# Fitting a nanobody to GrpE

How can a nanobody's loops cover exposed methionines and aromatic rings while satisfying the polar groups scattered among them? That is the chemical problem at this site on GrpE from Eubacteriales, where hydrophobic side chains lie beside hydroxyls, acids and open backbone.

Target sequence: MDIRGIWKIKELRMPTPEGEKVFTPDNIPDKEEFDDIARMMQCTTEFAEDGVLNTLLFVPEEMREQAKAQGAVIRDDGYAVVDSTKWKEENGKFYYDTKTEGEVFGEKIDPFAEISVTTDGYLVYGYGTILLERA

Starting nanobody: QVQLVESGGGLVQAGGSLRLSCAASGYTHSIIIVGWFRQAPGKEREGVAAMYILDGSTLYADSVKGRFTISRDKGKNTVYLQMDSLKPEDTATYYCAAVILSPIPTGFDQWGQGTQVTVSS

Predicted structure:
Amino acid sequence: MDIRGIWKIKELRMPTPEGEKVFTPDNIPDKEEFDDIARMMQCTTEFAEDGVLNTLLFVPEEMREQAKAQGAVIRDDGYAVVDSTKWKEENGKFYYDTKTEGEVFGEKIDPFAEISVTTDGYLVYGYGTILLERA
Amino acid sequence: QVQLVESGGGLVQAGGSLRLSCAASGYTHSIIIVGWFRQAPGKEREGVAAMYILDGSTLYADSVKGRFTISRDKGKNTVYLQMDSLKPEDTATYYCAAVILSPIPTGFDQWGQGTQVTVSS
Repeated sequence: MDIRGIWKIKELRMPTPEGEKVFTPDNIPDKEEFDDIARMMQCTTEFAEDGVLNTLLFVPEEMREQAKAQGAVIRDDGYAVVDSTKWKEENGKFYYDTKTEGEVFGEKIDPFAEISVTTDGYLVYGYGTILLERA
Repeated sequence: QVQLVESGGGLVQAGGSLRLSCAASGYTHSIIIVGWFRQAPGKEREGVAAMYILDGSTLYADSVKGRFTISRDKGKNTVYLQMDSLKPEDTATYYCAAVILSPIPTGFDQWGQGTQVTVSS
């Protein structure tokens, strides 16, 4: 399967005091404690050529001049790259660079973590918390 | 923003016990893994225990297996490290750390300020 292209968050699986909660773009509480999840849902994920994984945020046209004045670089398609890492395919499996350094539990960490492809063609990563679908 | 605050450190005799607490505040719904790390003077920081919040599974360094237990209180956003059968080699600053959900989750990127544990012989 070719995972290149642009993906959006379908689900986030998060712990809460009442147990696991599945967030979608449509069910995020309008409360300050969920503002970081709400902002995350506005981002898209791009698996680009040359092994680049981008987090993108669409900047509405009316906000682009202010964003540029504050230092944003906005692509011709209206998206700003807000974070980047590497991705790769090895032996039919996909991975992204967590940028994790050092040791955990006495072992050197392989910084590349697996991205799973579901039978329905979704991507799962972020320690099982992030489910992506094609945008 | 997630803030992590450790407590429960102190001086204890070898063979004794301590329980460390890590209280989380802010956007605590974004926490997906909590870990305990330690650093003795002149040594690299090392992982001690971790818990995957979603399913409750745990990992331990070999040096602490059977002696240390990580647990959580779901209602209080608090994670504990129970430390039993303490040895002088366990003397270190203990840090609580978290892996925070982001569009590209990286690793333990939120850290507490640490609490000192000193084990005397």

All structures and outcomes here are a structural model's predictions, plausible but unverified by measurement. Numbering runs sequentially along each chain, with no antibody scheme. Each candidate adds substitutions to the template, the best binder so far.

## The aromatic contacts and the CDR3 tip

Is A50->R + V99->K predicted to bind better than the template, worse, or the same? Worse. In the template, A50 in CDR2 touches target F105, and V99 in CDR3 touches target Y127. Long, charged side chains may fit poorly against these rings, but the candidate has no reliable pose to confirm this.

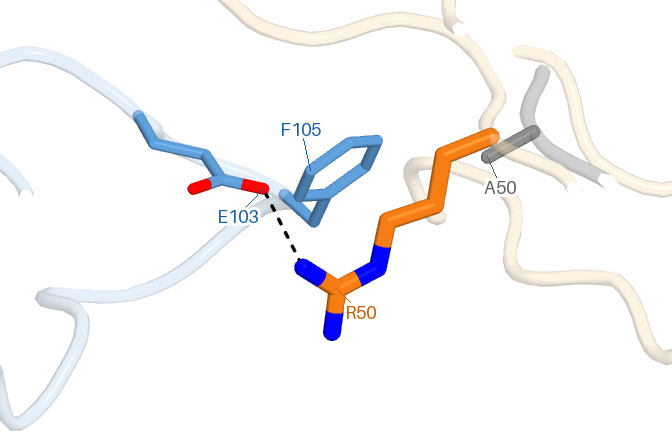
A50->R near target E103 and F105, with the old side chain gray, the new one orange and target residues blue. Only one of the repeated predictions is pictured each time, with dashes for its possible hydrogen bonds; a bond that most other predictions lack is treated as absent in the text.

Is predicted binding better after S30->K + A50->S + L54->N + P103->V, or not? It is worse, and the pose is uncertain. The substitutions disturb the binder's S30 hydrogen bond to target D36 and its packing against target F105, P15 and M40. With all three loops altered, no single cause stands out.

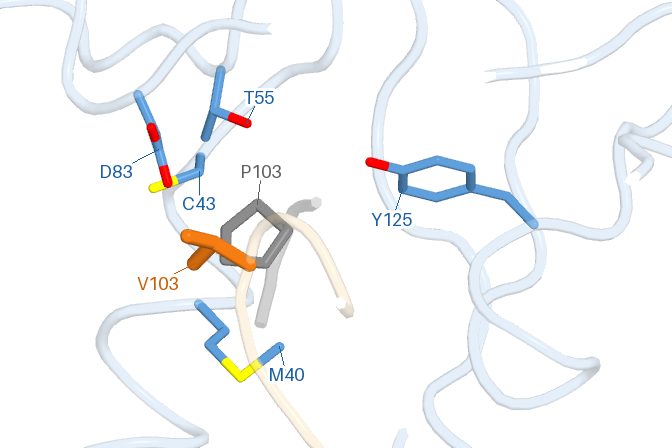
P103->V near target M40, C43, T55 and Y125.

Does S30->G + P103->T compromise predicted binding? No, it strengthens it greatly. Binder T103 keeps proline's contacts with target M40, C43, T55 and Y125, and adds a hydrogen bond to T55, plausibly because threonine offers both a methyl and a hydroxyl. In CDR1, G30 trades the bond to target D36 for a backbone bond with target P15. Either could matter, and both enter the template.

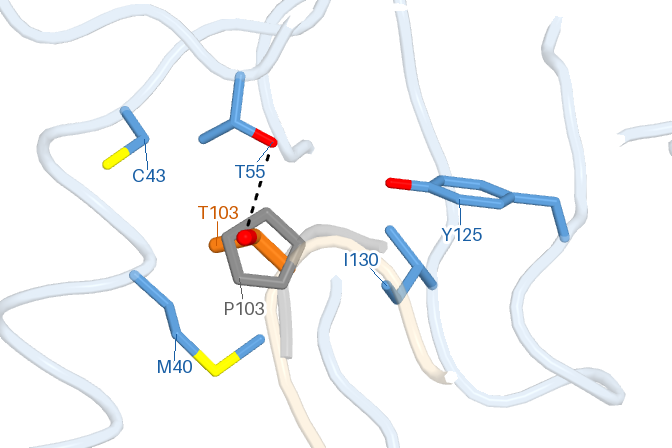
P103->T near target M40, C43, T55 and Y125.

## Hydrophobic packing across the loops

Is I32->L + Y52->I + L54->T + I104->L a worse binder in the model? Yes, much worse, with no dependable pose. The template's I32 and Y52 meet target Y127, L54 meets target P15, and I104 lies against target L53, Y96 and the D83–T85 strand. The replacements are mostly hydrophobic too, suggesting that shape matters.

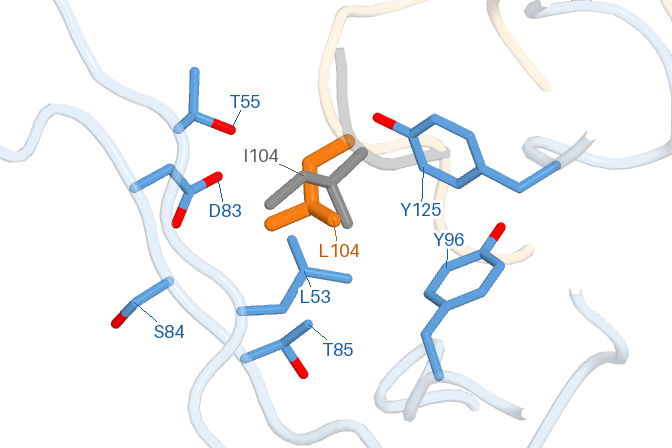
I104->L near target L53, D83, S84, T85 and Y96.

How does L101->H compare with the template in predicted binding? It is far worse. L101 in CDR3 rests against target M14, M40 and T129. A polar ring probably suits those methionines less than leucine does, although the model cannot place this candidate with confidence.

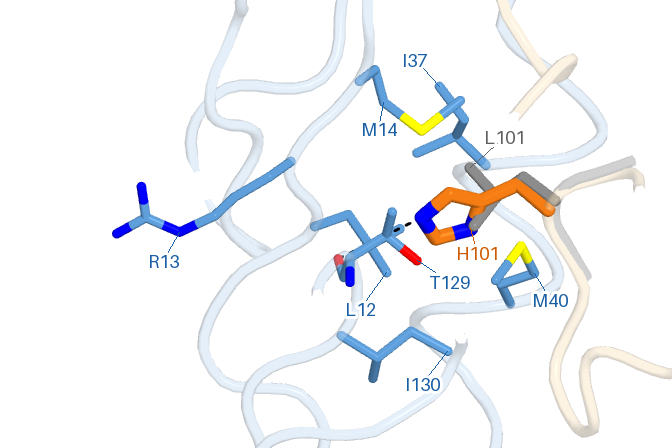
L101->H near target M14, M40 and T129.

Does L54->I improve predicted binding, or not? It makes it much worse. This CDR2 residue keeps target P15 and T129 but loses E20, while CDR1 loses hydrogen bonds to target E33 and P15. Moving the side-chain branch nearer the backbone appears to unsettle the neighbouring loop too.

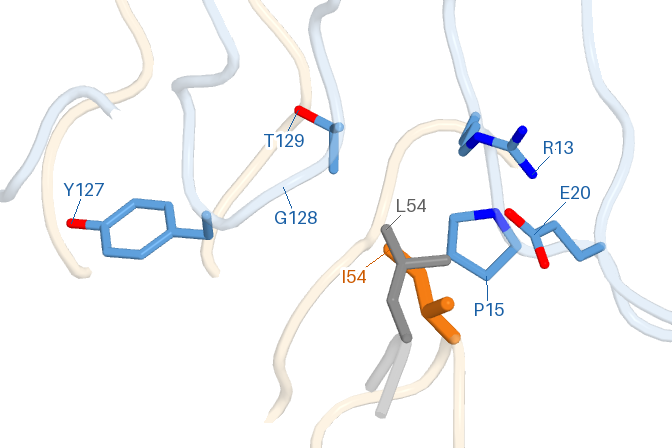
L54->I near target P15, E20 and T129.

Is modelled binding compromised by T28->N + I31->T + Y52->R + I104->L? Yes, it is. Binder N28 gains packing on target M14, R52 adds a hydrogen bond to the target's Y127 backbone, and T31 stays peripheral. However, binder L104 loses target L53, and the binder's Y27 and H29 lose contacts with target E33, M14 and T16. These losses may outweigh the gains.

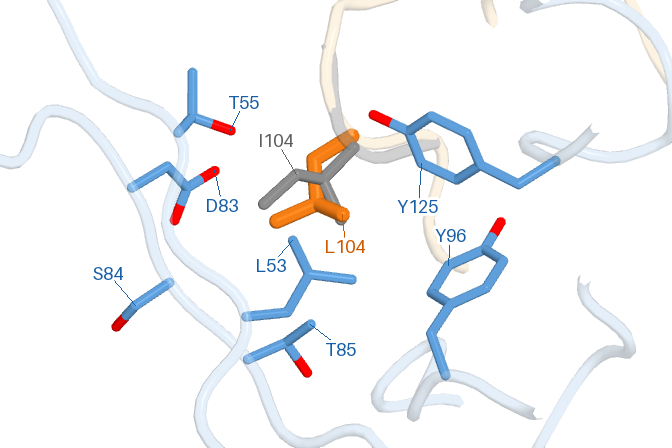
I104->L near target L53, D83, S84, T85 and Y96.

## Backbone contacts and the CDR1 edge

Is G30->S + P105->W expected to bind worse than the template? Yes, far worse, and its placement is unresolved. Template G30 bonds to the target's P15 backbone, while P105 bonds through its backbone to target Y96 and fits against G126, Y127 and I130. Tryptophan may overfill that space, but restoring serine could also cost something.

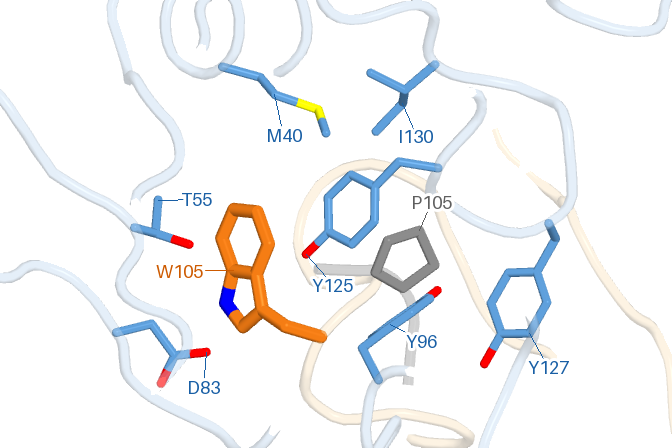
P105->W near target Y96, Y125, Y127 and I130.

Does H29->I + I32->Y + Y52->A + L101->W come out better, worse, or the same? Predicted binding is much worse. The template's H29 and L101 contact target M14, while I32 and Y52 contact target Y127. Adding two large rings and removing two others may spoil both patches, though no trustworthy pose shows how.

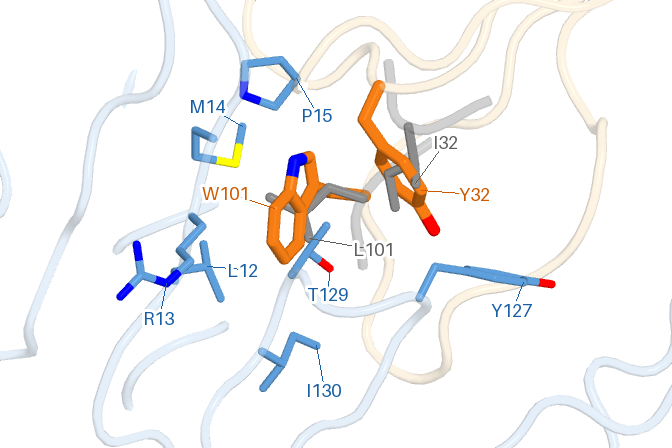
L101->W and I32->Y near target M14, Y127 and T129.

Is binding better in the model after Y27->I + T28->P + G30->F + I33->L? No, it is far worse, with no settled pose. Template Y27 bonds to the target's E33 backbone, T28 grazes target P17, G30 bonds to target P15, and I33 meets target Y127. Introducing proline and replacing glycine could restrict the shapes CDR1 can adopt.

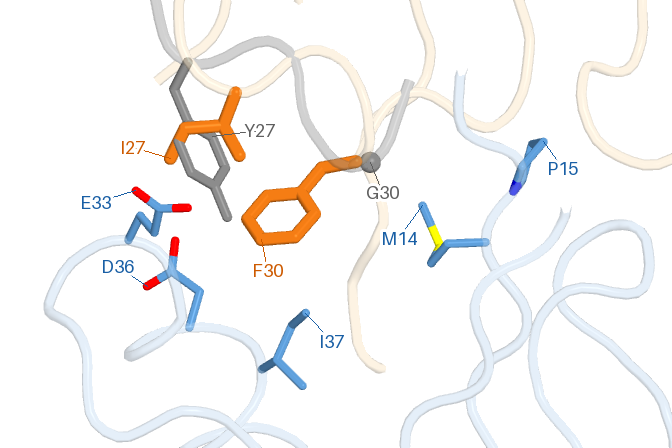
G30->F and Y27->I near target P15, E33 and D36.

## CDR3 and the surface around target Y127

Does V99->I + T103->P weaken predicted binding? Yes, severely. Binder I99 packs on target Y127, which valine only grazes. Binder P103, however, loses target C43 and has no hydroxyl for target T55. That missing hydrogen bond is the likelier cause, though the substitutions are not separated.

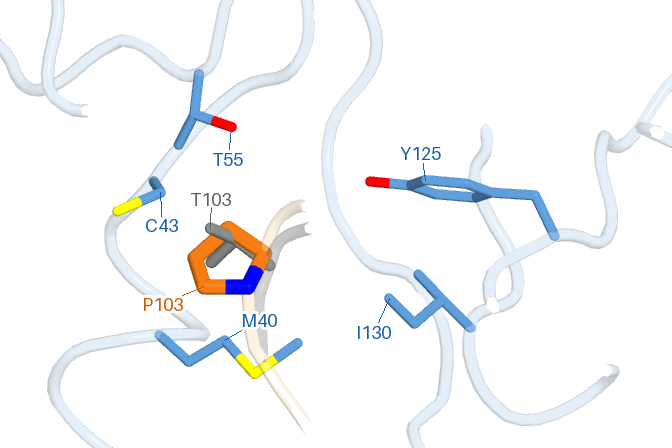
T103->P near target M40, C43, T55 and Y125.

Is L101->W + S102->N predicted to be a worse binder? Yes, by a wide margin. Binder W101 reaches target L12 and I37 but leaves M14, while N102 remains as marginal as serine. Binder T103 loses its hydrogen bond to target T55, suggesting that the bulky ring nudges the loop out of place.

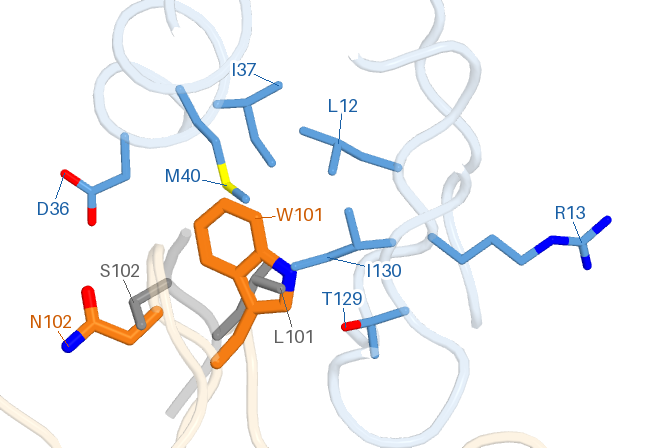
L101->W and S102->N near target L12, I37, M40 and T129.

Is Y27->W + I53->M + V99->I + S102->R better, worse, or the same in the model? Better, and all four enter the template. Binder W27 gives up the bond to target E33, M53 keeps target P15, and R102 makes little contact. Binder I99 packs on target Y127, with which binder Y52 and T106 gain hydrogen bonds. A closer fit there may explain the gain, but no substitution can claim it alone.

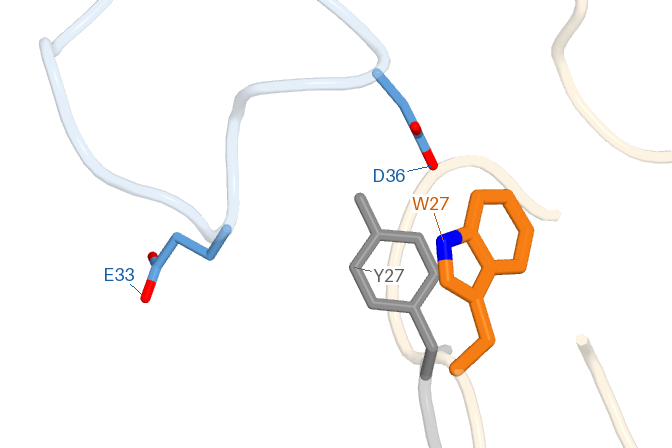
Y27->W near target E33 and D36.

Is predicted binding better after I33->F, or not? Better, yes, and F33 is carried forward. Both CDR1 side chains touch target Y127, but phenylalanine plausibly offers its ring a broader surface. Binder L101 also gains target I130, while binder G107 loses a backbone bond to target T98.

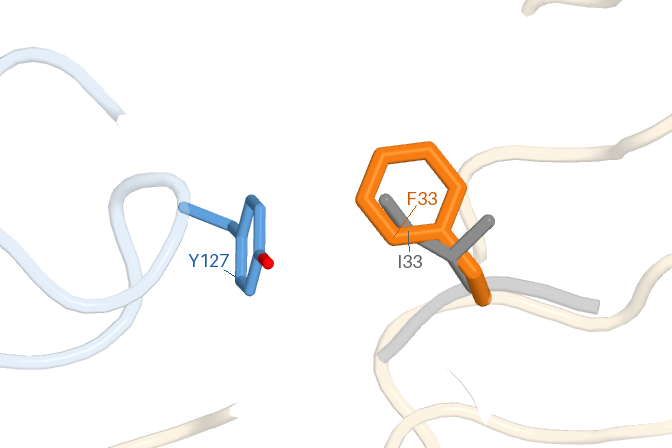
I33->F beside target Y127.

Does L101->I + R102->T + P105->L + T106->I compromise modelled binding? Yes, badly. Binder I101 adds target L12 and T102 gains packing, but CDR3 rearranges. Binder L105 takes the D83–T85 strand site from binder I104, which moves to target G126 and Y127. Binder I106 loses the bond to Y127, and T103 loses packing on target M40 and T55. Removing proline may release the loop's shape.

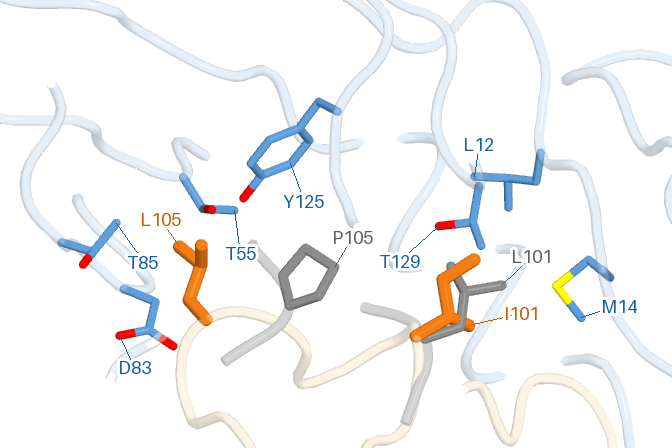
P105->L and L101->I near target M14, D83, T85 and Y125, with the old binder laid onto the new pose.

Is F33->S expected to bind worse than the template? Yes, it is. Serine makes no lasting target contact, whereas phenylalanine packs on target Y127. Binder G107 regains its bond to target T98, apparently too little to compensate.

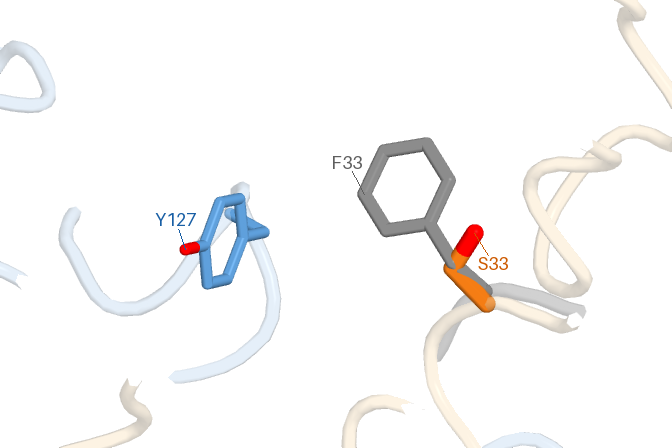
F33->S beside target Y127.

## The assembled interface

The best design carries Y27->W + S30->G + I33->F + I53->M + V99->I + S102->R + P103->T. It is predicted to bind far better than the starting nanobody, with a confidently modelled interface.

Final nanobody: QVQLVESGGGLVQAGGSLRLSCAASGWTHGIIFVGWFRQAPGKEREGVAAMYMLDGSTLYADSVKGRFTISRDKGKNTVYLQMDSLKPEDTATYYCAAIILRTIPTGFDQWGQGTQVTVSS

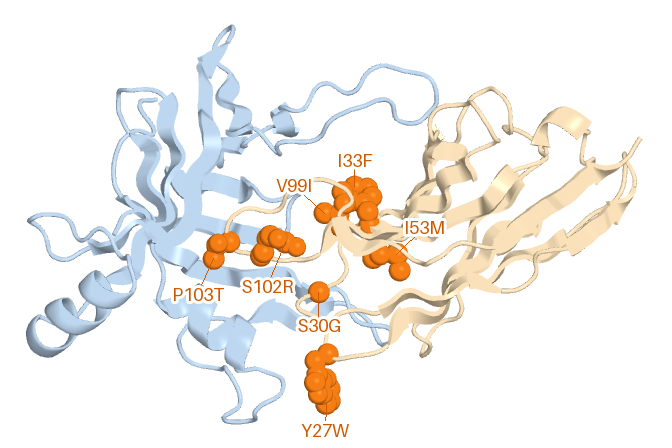
The whole final complex, with the target pale blue, the binder pale orange and side chains that differ from the start as orange spheres.

The predictions favor surrounding target Y127 with hydrophobic and aromatic side chains: binder I32, F33, Y52 and I99. At binder position 33, single substitutions support phenylalanine over both isoleucine and serine. Leucine is favored at binder 54, against target P15 and E20, and at binder 101, against target M14 and M40.

At the CDR3 tip, the model prefers a small hydroxyl-bearing T103 facing target T55, followed by I104 against the target's strands and P105 against target Y127 and I130. Binder G30 and the small A50 beside target F105 also belong to the favored arrangement, although evidence for these five comes only from combined substitutions.

The predictions argue against isoleucine at binder 54, polar or bulky rings at 101, serine at 33, and replacing T103 or P105. Above all, they favor side chains that fit without displacing the loops or breaking neighbouring hydrogen bonds.